The target was the outer membrane protein OmpA-like transmembrane domain-containing protein from Spongiibacter.

Target sequence: MKPQLMGWALLLSTTSGVAMAGHAGGHYSSYSRSPNFYLFGGLGASEFTTDAGDIRYSFGDGSLRDIEVDNQSTAGRFGFGIVLSEALSLELGYAHLGELSARAQSDGSQVLNNGYAPGPVAIDGDVDGAFFGVRFHTPMSEPASAFFRAGMYGWTMEGWVDDSDRRGQFTLEGSDPYVGVGFMMAISPAAAVSLSYDYYPLEDDRRSFDSAADVLSLDVVMSF

Starting minibinder sequence: SKRKKPREFHEAVEAAALEAVDDPEAKEIIRTSFDAHFAFEDAKAAASGDDDGGSGRKIKFKFTKKDGVHEVEVEADDMSMGELLQRAYAKARQ

Structure prediction before any mutation:
């Protein structure tokens, strides 16, 4: 449990406290049709931009052959929004972007240099993290709302690299910008559905790791 | 320098958000929330390995062998995962 979790707790505590203090002054309006807060959550289809060449460059020791990558997965997220105007909300939450897996064969040519054992090699990574940012939107009081989202995604990849002899577990961490666009449609006075596309860079220059996730999500939005 | 790009992006997002609201209380919420985020990022950078003048963060490797799980920690500095694994494997033999 590392700085990513501590940062998310700090942001959640600070943002929630300030927002509650500010919003308390506006709650006595009985005629407001705009929500003050919302929760959203949903599932999505994700695709990592990682290909076989990226795996060879990032995880290779020169012995890998026949690299195949499964870069498609299921994403899920949950978030909390604070509506600050007809055009702007703050958002924070947690997103699981899915799993990335690769399979290869090692020819064993690097064993004397502490490389992969000859035979199958499997590489798997699971990406989770917290996000904080804004939603720029058309008025949420309308039956339909278009929005653009931008912020910071603090992520952790928990992964495994297996060869014929060993299973190594690793952790990568990063903080990267994210952006997204979407469309929301009211289904009742308090509920809406949204469809969005989000782009999450996942860079760790120190590990020569350069990936990203494209996520198409369907969310339920509950307003208060 | 390499962290400068995310900070500059986030500062631009803050500026755009401040222009999108008129309410002084909303502006204060935006500023406070972004300030907290920046303070966290600064604290994380200070804690994560700037104490050795460019040393990267340490990366843990857990190796499952016949007699159980063995944990090895490798100091990472501008190395690919493949290079880190080779170093971790060598350290696990010690």

All structures and outcomes described here were computed predictions, and none was confirmed by experiment.

## Variant 1: Leu84Pro

One would expect the Leu84Pro variant to bind the target more weakly than the starting design, which remained the current lead. Binder Leu84, in helix 3, had made no consistent contact with the target, and the proline variant could not be placed reliably, so its contacts were uncertain. Proline lacks the amide hydrogen that a helix needs for its backbone hydrogen bonds, and it may have distorted this one.

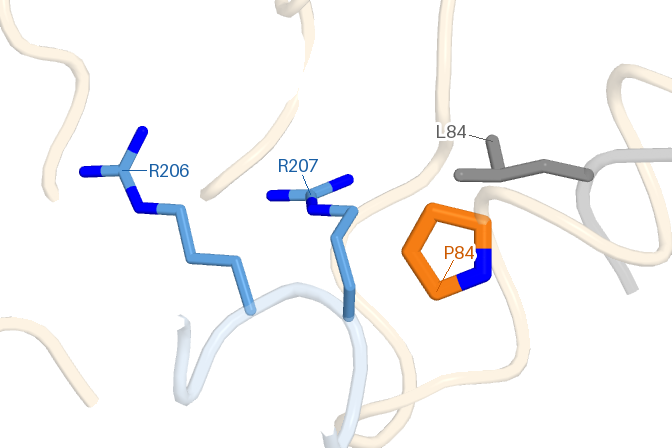
Leu84Pro laid onto the starting design's pose near target Arg206 and Arg207, with the old side chain in gray, the new one in orange and target residues in blue. The close-ups each come from a single predicted structure, whose polar contacts are dashed; the description keeps to bonds found in a majority of the models.

## Variant 2: His37Phe

Were His37Phe adopted, the target was predicted to be held about equally tightly. In helix 2, binder His37 lay against target Leu11, Phe132 and Met152, and phenylalanine kept these partners while also reaching Trp8. A nonpolar ring was chemically compatible with this hydrophobic patch, but the wider contact brought no evident advantage, and histidine was retained.

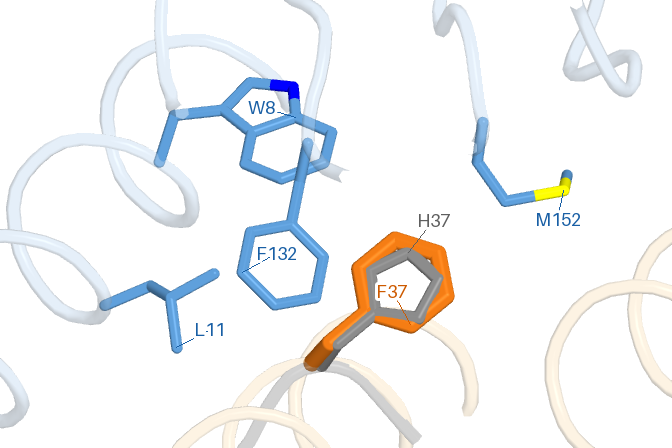
His37Phe with target Trp8, Leu11, Phe132 and Met152.

## Variant 3: Lys65Asp and Met81Ile

Together, Lys65Asp and Met81Ile in the binder strengthened predicted binding, and both were carried forward. In strand 1, Lys65 had lacked a regular partner, whereas aspartate grazed target Asp165 and Arg166. In helix 3, isoleucine preserved methionine's backbone hydrogen bond with target Ser58 and its packing against Phe59, Phe170 and Leu172, and added Arg207. Binder Met79 and Leu84 also engaged target Arg207, while binder Phe63 shifted from target Gly168 to Arg166.

A negative charge near target Arg166 or a more rigid side chain in the hydrophobic patch might have helped, but this variant could not separate the two.

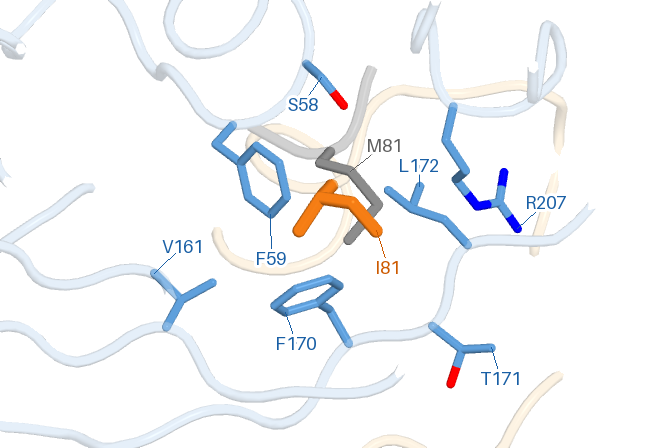
Met81Ile with target residues including Ser58, Phe59, Phe170, Leu172 and Arg207.

## Variant 4: Ser80Thr

The Ser80Thr variant was expected to bind about as tightly as the current lead and was set aside. Serine and threonine, in the loop before helix 3, both rested against target Ser58. The added methyl group found no new partner, which may explain its lack of effect.

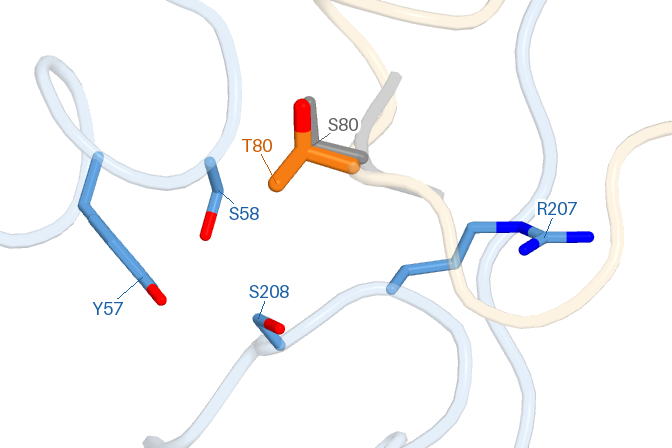
Ser80Thr with target Tyr57, Ser58, Arg207 and Ser208.

## Variant 5: Lys62Arg

With Lys62Arg in place, the modelled hold on the target was essentially the same, and lysine was kept. Both residues, in strand 1, formed a backbone-to-backbone hydrogen bond with target Gln169. Such a bond does not directly involve the side chain, so it was presumably indifferent to an exchange of one long, positive residue for another.

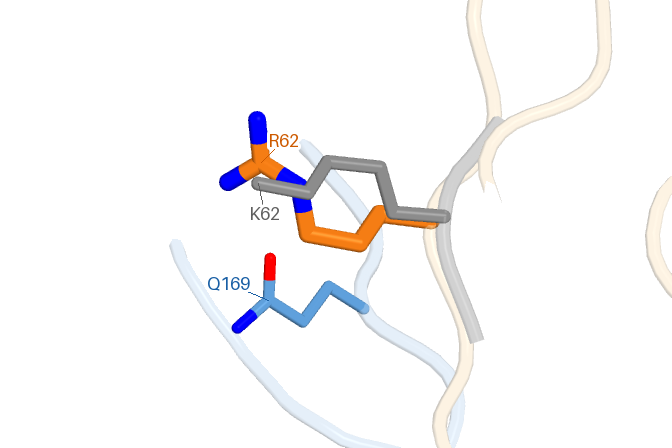
Lys62Arg beside target Gln169.

## Variant 6: Phe63Ile

The mutation Phe63Ile strengthened computed binding and became part of the current lead. Phenylalanine in strand 1 had pressed against target Arg166, whereas isoleucine only brushed Arg166, Arg167 and Gly168. Elsewhere, binder Ile29, Lys62 and Tyr89 gained packing with target Val18, Gln169 and Asn114, respectively, and binder Met79 lost its hydrogen bond to target Arg207.

The contacts of position 63 alone did not explain the gain. Isoleucine is branched at its β-carbon and favors strand conformations, so it may have helped this strand settle alongside the target's.

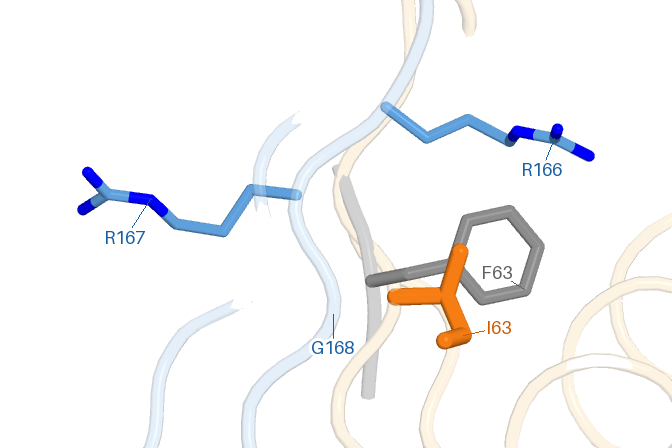
Phe63Ile with target Arg166, Arg167 and Gly168.

## Variant 7: Asp78Asn

One would expect Asp78Asn to give much the same affinity as the current lead, and it was not retained. The binder's loop aspartate had skimmed target Arg206 and Arg207, and asparagine skimmed only Arg206. Removing a negative charge near arginines can be costly, but this interaction was probably too marginal to matter.

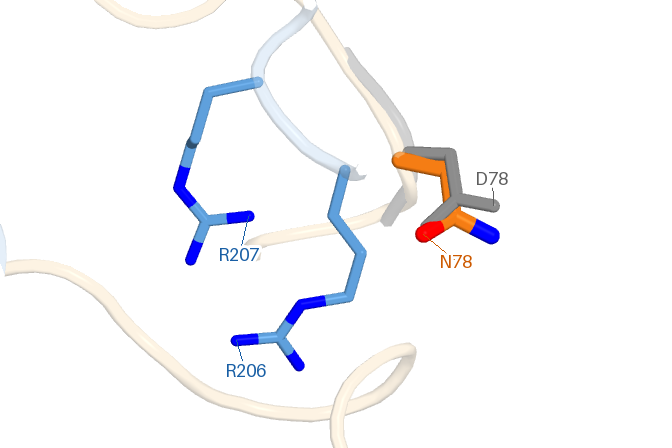
Asp78Asn near target Arg206 and Arg207.

## Variant 8: Tyr89Phe

Were Tyr89Phe introduced, the target would be held about as firmly, according to the prediction. Tyrosine in helix 3 lay against target Asn114 and Arg166, and phenylalanine maintained both contacts while adding Tyr116. The hydroxyl group thus appeared dispensable, although its removal offered no benefit, and tyrosine stayed.

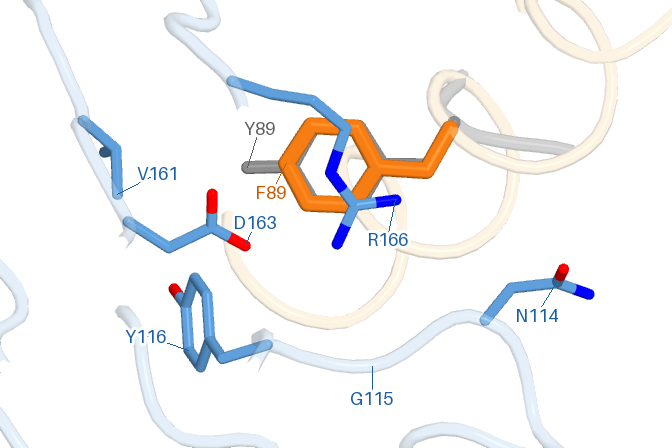
Tyr89Phe with target residues including Asn114, Tyr116 and Arg166.

## Variant 9: His10Met

His10Met in the binder tightened predicted binding and was carried forward. In the current lead, this helix 1 histidine had contacted target Gly151 and Met152, and methionine reached Phe132 as well. Binder Ala20 also gained a backbone hydrogen bond to target Ser85, and binder Ala26 met target Leu84. A flexible, nonpolar side chain probably fitted this hydrophobic face of the target's strands better than a polar imidazole, which is costly to bury without a hydrogen-bonding partner.

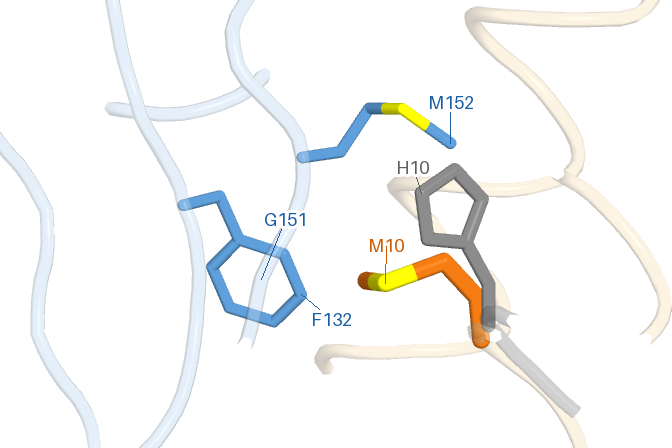
His10Met with target Phe132, Gly151 and Met152.

## Variant 10: Ile81Met

The reversion Ile81Met was expected to bind about as tightly as the current lead, which kept isoleucine. Methionine preserved the backbone bond with target Ser58 and the packing against Phe59, Phe170 and Ser208, but lost Leu172. Either hydrophobic residue therefore seemed adequate. This pointed toward Lys65Asp as the source of the gain in variant 3, though only indirectly, since the binder had changed in the meantime.

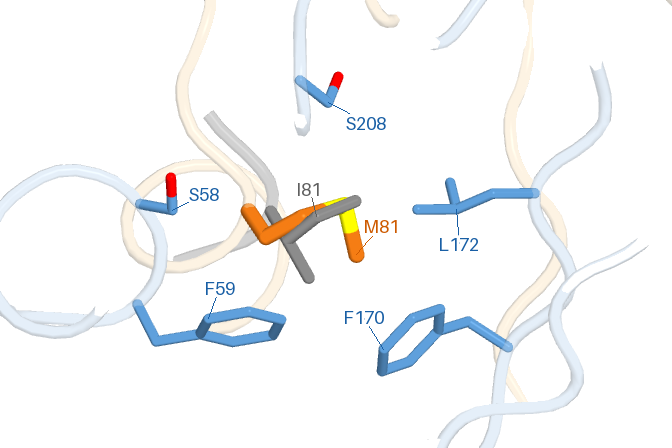
Ile81Met with target Ser58, Phe59, Phe170, Leu172 and Ser208.

## Variant 11: Ile29Ala and Lys62Leu

With both Ile29Ala and Lys62Leu, the target was predicted to be held about equally well, and neither was kept. Despite its smaller size, alanine in helix 2 still touched target Val18 and Leu84. Leucine in strand 1 reproduced lysine's backbone bond and packing with target Gln169. Both positions appeared tolerant, although opposing effects could not be excluded.

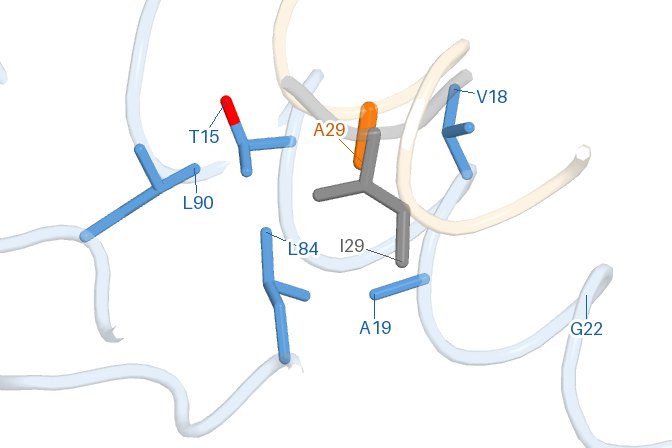
Ile29Ala with target residues including Val18 and Leu84.

## Variant 12: Ser80Thr

Ser80Thr, applied this time to the updated lead, left modelled binding about as it was. Threonine now reached target Tyr57 in addition to serine's partner Ser58, while binder Thr32 lost contact with target Val18. The extra packing in the loop yielded no net gain, and serine remained.

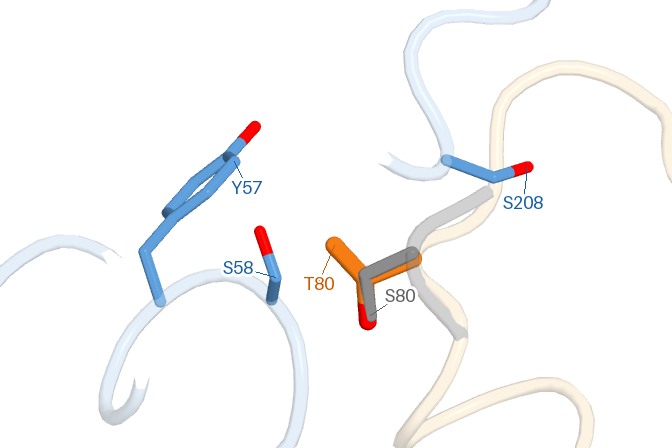
Ser80Thr with target Tyr57, Ser58 and Ser208.

## Variant 13: Gln86Asn

One would expect the Gln86Asn variant to roughly match the current lead in affinity, and glutamine was retained. From helix 3, binder Gln86 hydrogen-bonded to the backbone of target Asn113 and lay against Asp61, Asn114 and Gly115. The shorter asparagine packed only against Asn114 but bonded to the backbones of both Asn113 and Asn114. The additional bond to this target loop may have offset the reduced packing.

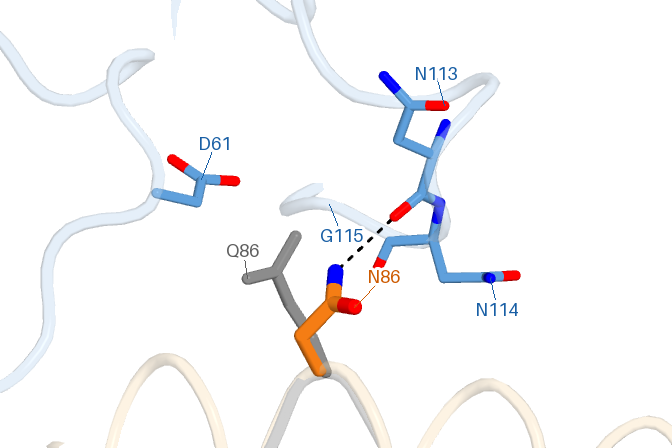
Gln86Asn with target Asp61, Asn113, Asn114 and Gly115.

## Variant 14: Lys62Tyr

Were Lys62Tyr adopted, the computed hold on the target would be about the same. Tyrosine lost lysine's packing against target Gln169 but kept the backbone hydrogen bond, and it was not carried forward. Taken with the arginine and leucine variants, this suggested that binder position 62 contributed chiefly through its main chain.

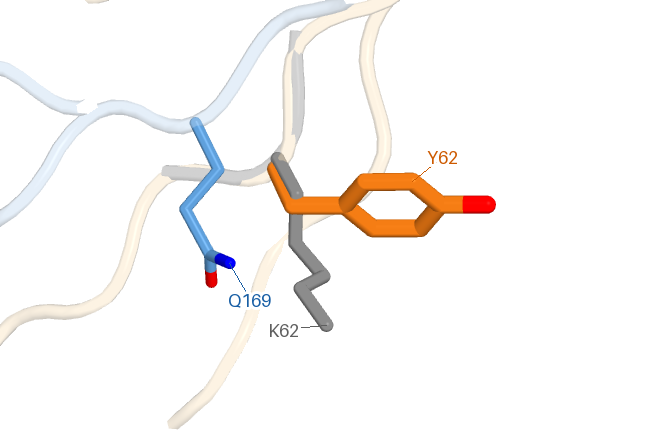
Lys62Tyr beside target Gln169.

## Variant 15: Tyr89Arg

Tyr89Arg in the binder left predicted binding essentially unchanged and was set aside. Arginine kept tyrosine's contacts with target Asn114 and Arg166, and added a hydrogen bond to the Gly115 backbone and a salt bridge with Asp163. It also brought a positive charge close to target Arg166. That repulsion, along with the cost of stripping water from a charged group, may have cancelled the new polar interactions.

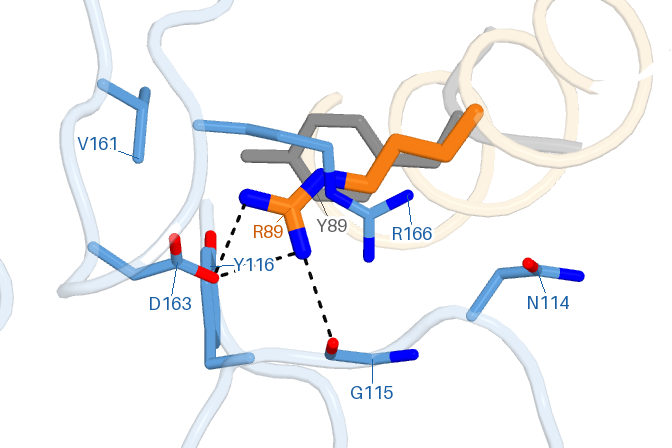
Tyr89Arg with target residues including Asn114, Gly115, Asp163 and Arg166.

## Variant 16: Ala16Phe

The Ala16Phe variant was expected to bind about as well as the current lead, so alanine stayed. Both residues contacted target Phe136 from helix 1, but with phenylalanine present, binder Ala20 lost its own contact with Phe136. The larger ring may simply have redistributed the packing around the same target residue.

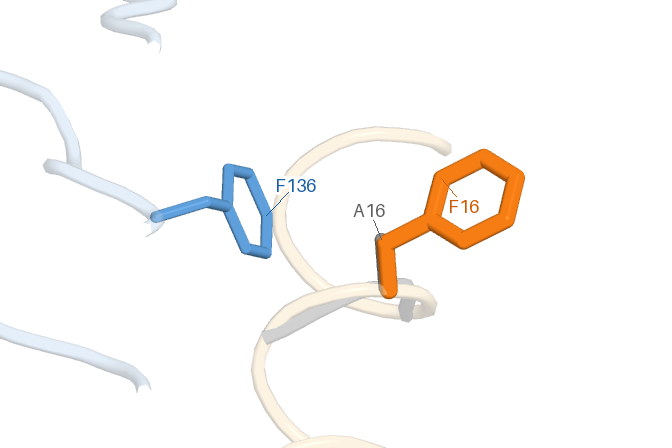
Ala16Phe beside target Phe136.

## Variant 17: Lys44Ser and Lys58Asp

With Lys44Ser and Lys58Asp together, the target was predicted to be held about equally tightly, and neither mutation was retained. Binder Lys44, in helix 2, had only grazed target Pro3, Gln4 and Ser175, and serine made no persistent contact. Binder position 58, in strand 1, had no regular partner as either lysine or aspartate. Both sites were probably too peripheral for their charges to matter much.

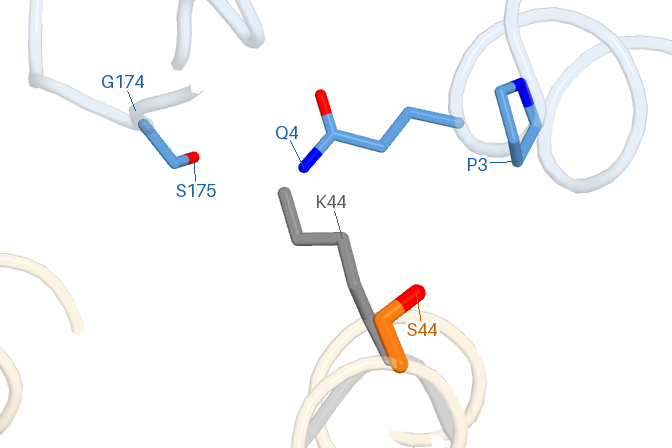
Lys44Ser near target Pro3, Gln4, Gly174 and Ser175.

## The final design and the target's preferences

The best design carried His10Met, Phe63Ile, Lys65Asp and Met81Ile. Its predicted binding was far better than that of the starting design, and its interface was modelled with confidence.

Final sequence: SKRKKPREFMEAVEAAALEAVDDPEAKEIIRTSFDAHFAFEDAKAAASGDDDGGSGRKIKFKITDKDGVHEVEVEADDMSIGELLQRAYAKARQ

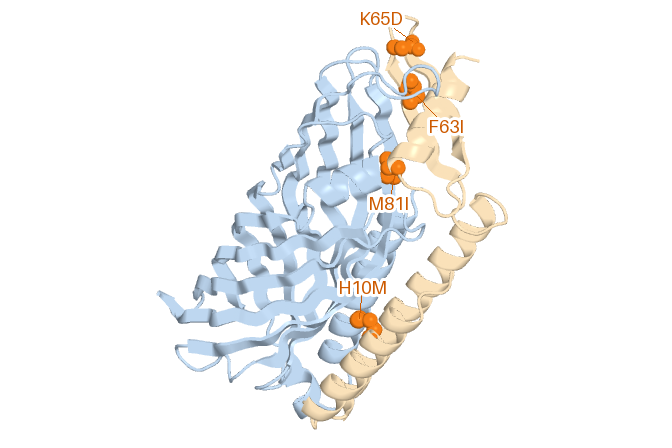
The final complex, with the target in pale blue, the binder in pale orange and the side chains that differ from the start as orange spheres.

The predictions favored a largely nonpolar face on binder helices 1 and 2, where Phe9, Met10, Val13, Ile30 and Phe34 covered the target's strands around Leu88, Phe132, Val134 and Met152. Methionine was preferred to histidine at binder position 10, whereas phenylalanine at 16 or 37 added nothing evident.

In strand 1, they favored backbone pairing of binder positions 62 and 64 with target Gln169 and Arg167. Position 62 accepted varied side chains, while position 63 did better with β-branched isoleucine than with phenylalanine. Aspartate at 65 possibly helped, but was never tested alone.

In helix 3, the favored designs placed isoleucine or methionine at position 81 against target Phe59 and Phe170, an amide at 86 beside target Asn113 and Asn114, and a large side chain, aromatic or arginine, at 89. The predictions argued against proline within this helix, even at a position without a consistent target contact, and gave no reason to add bulk or charge merely to gain another contact.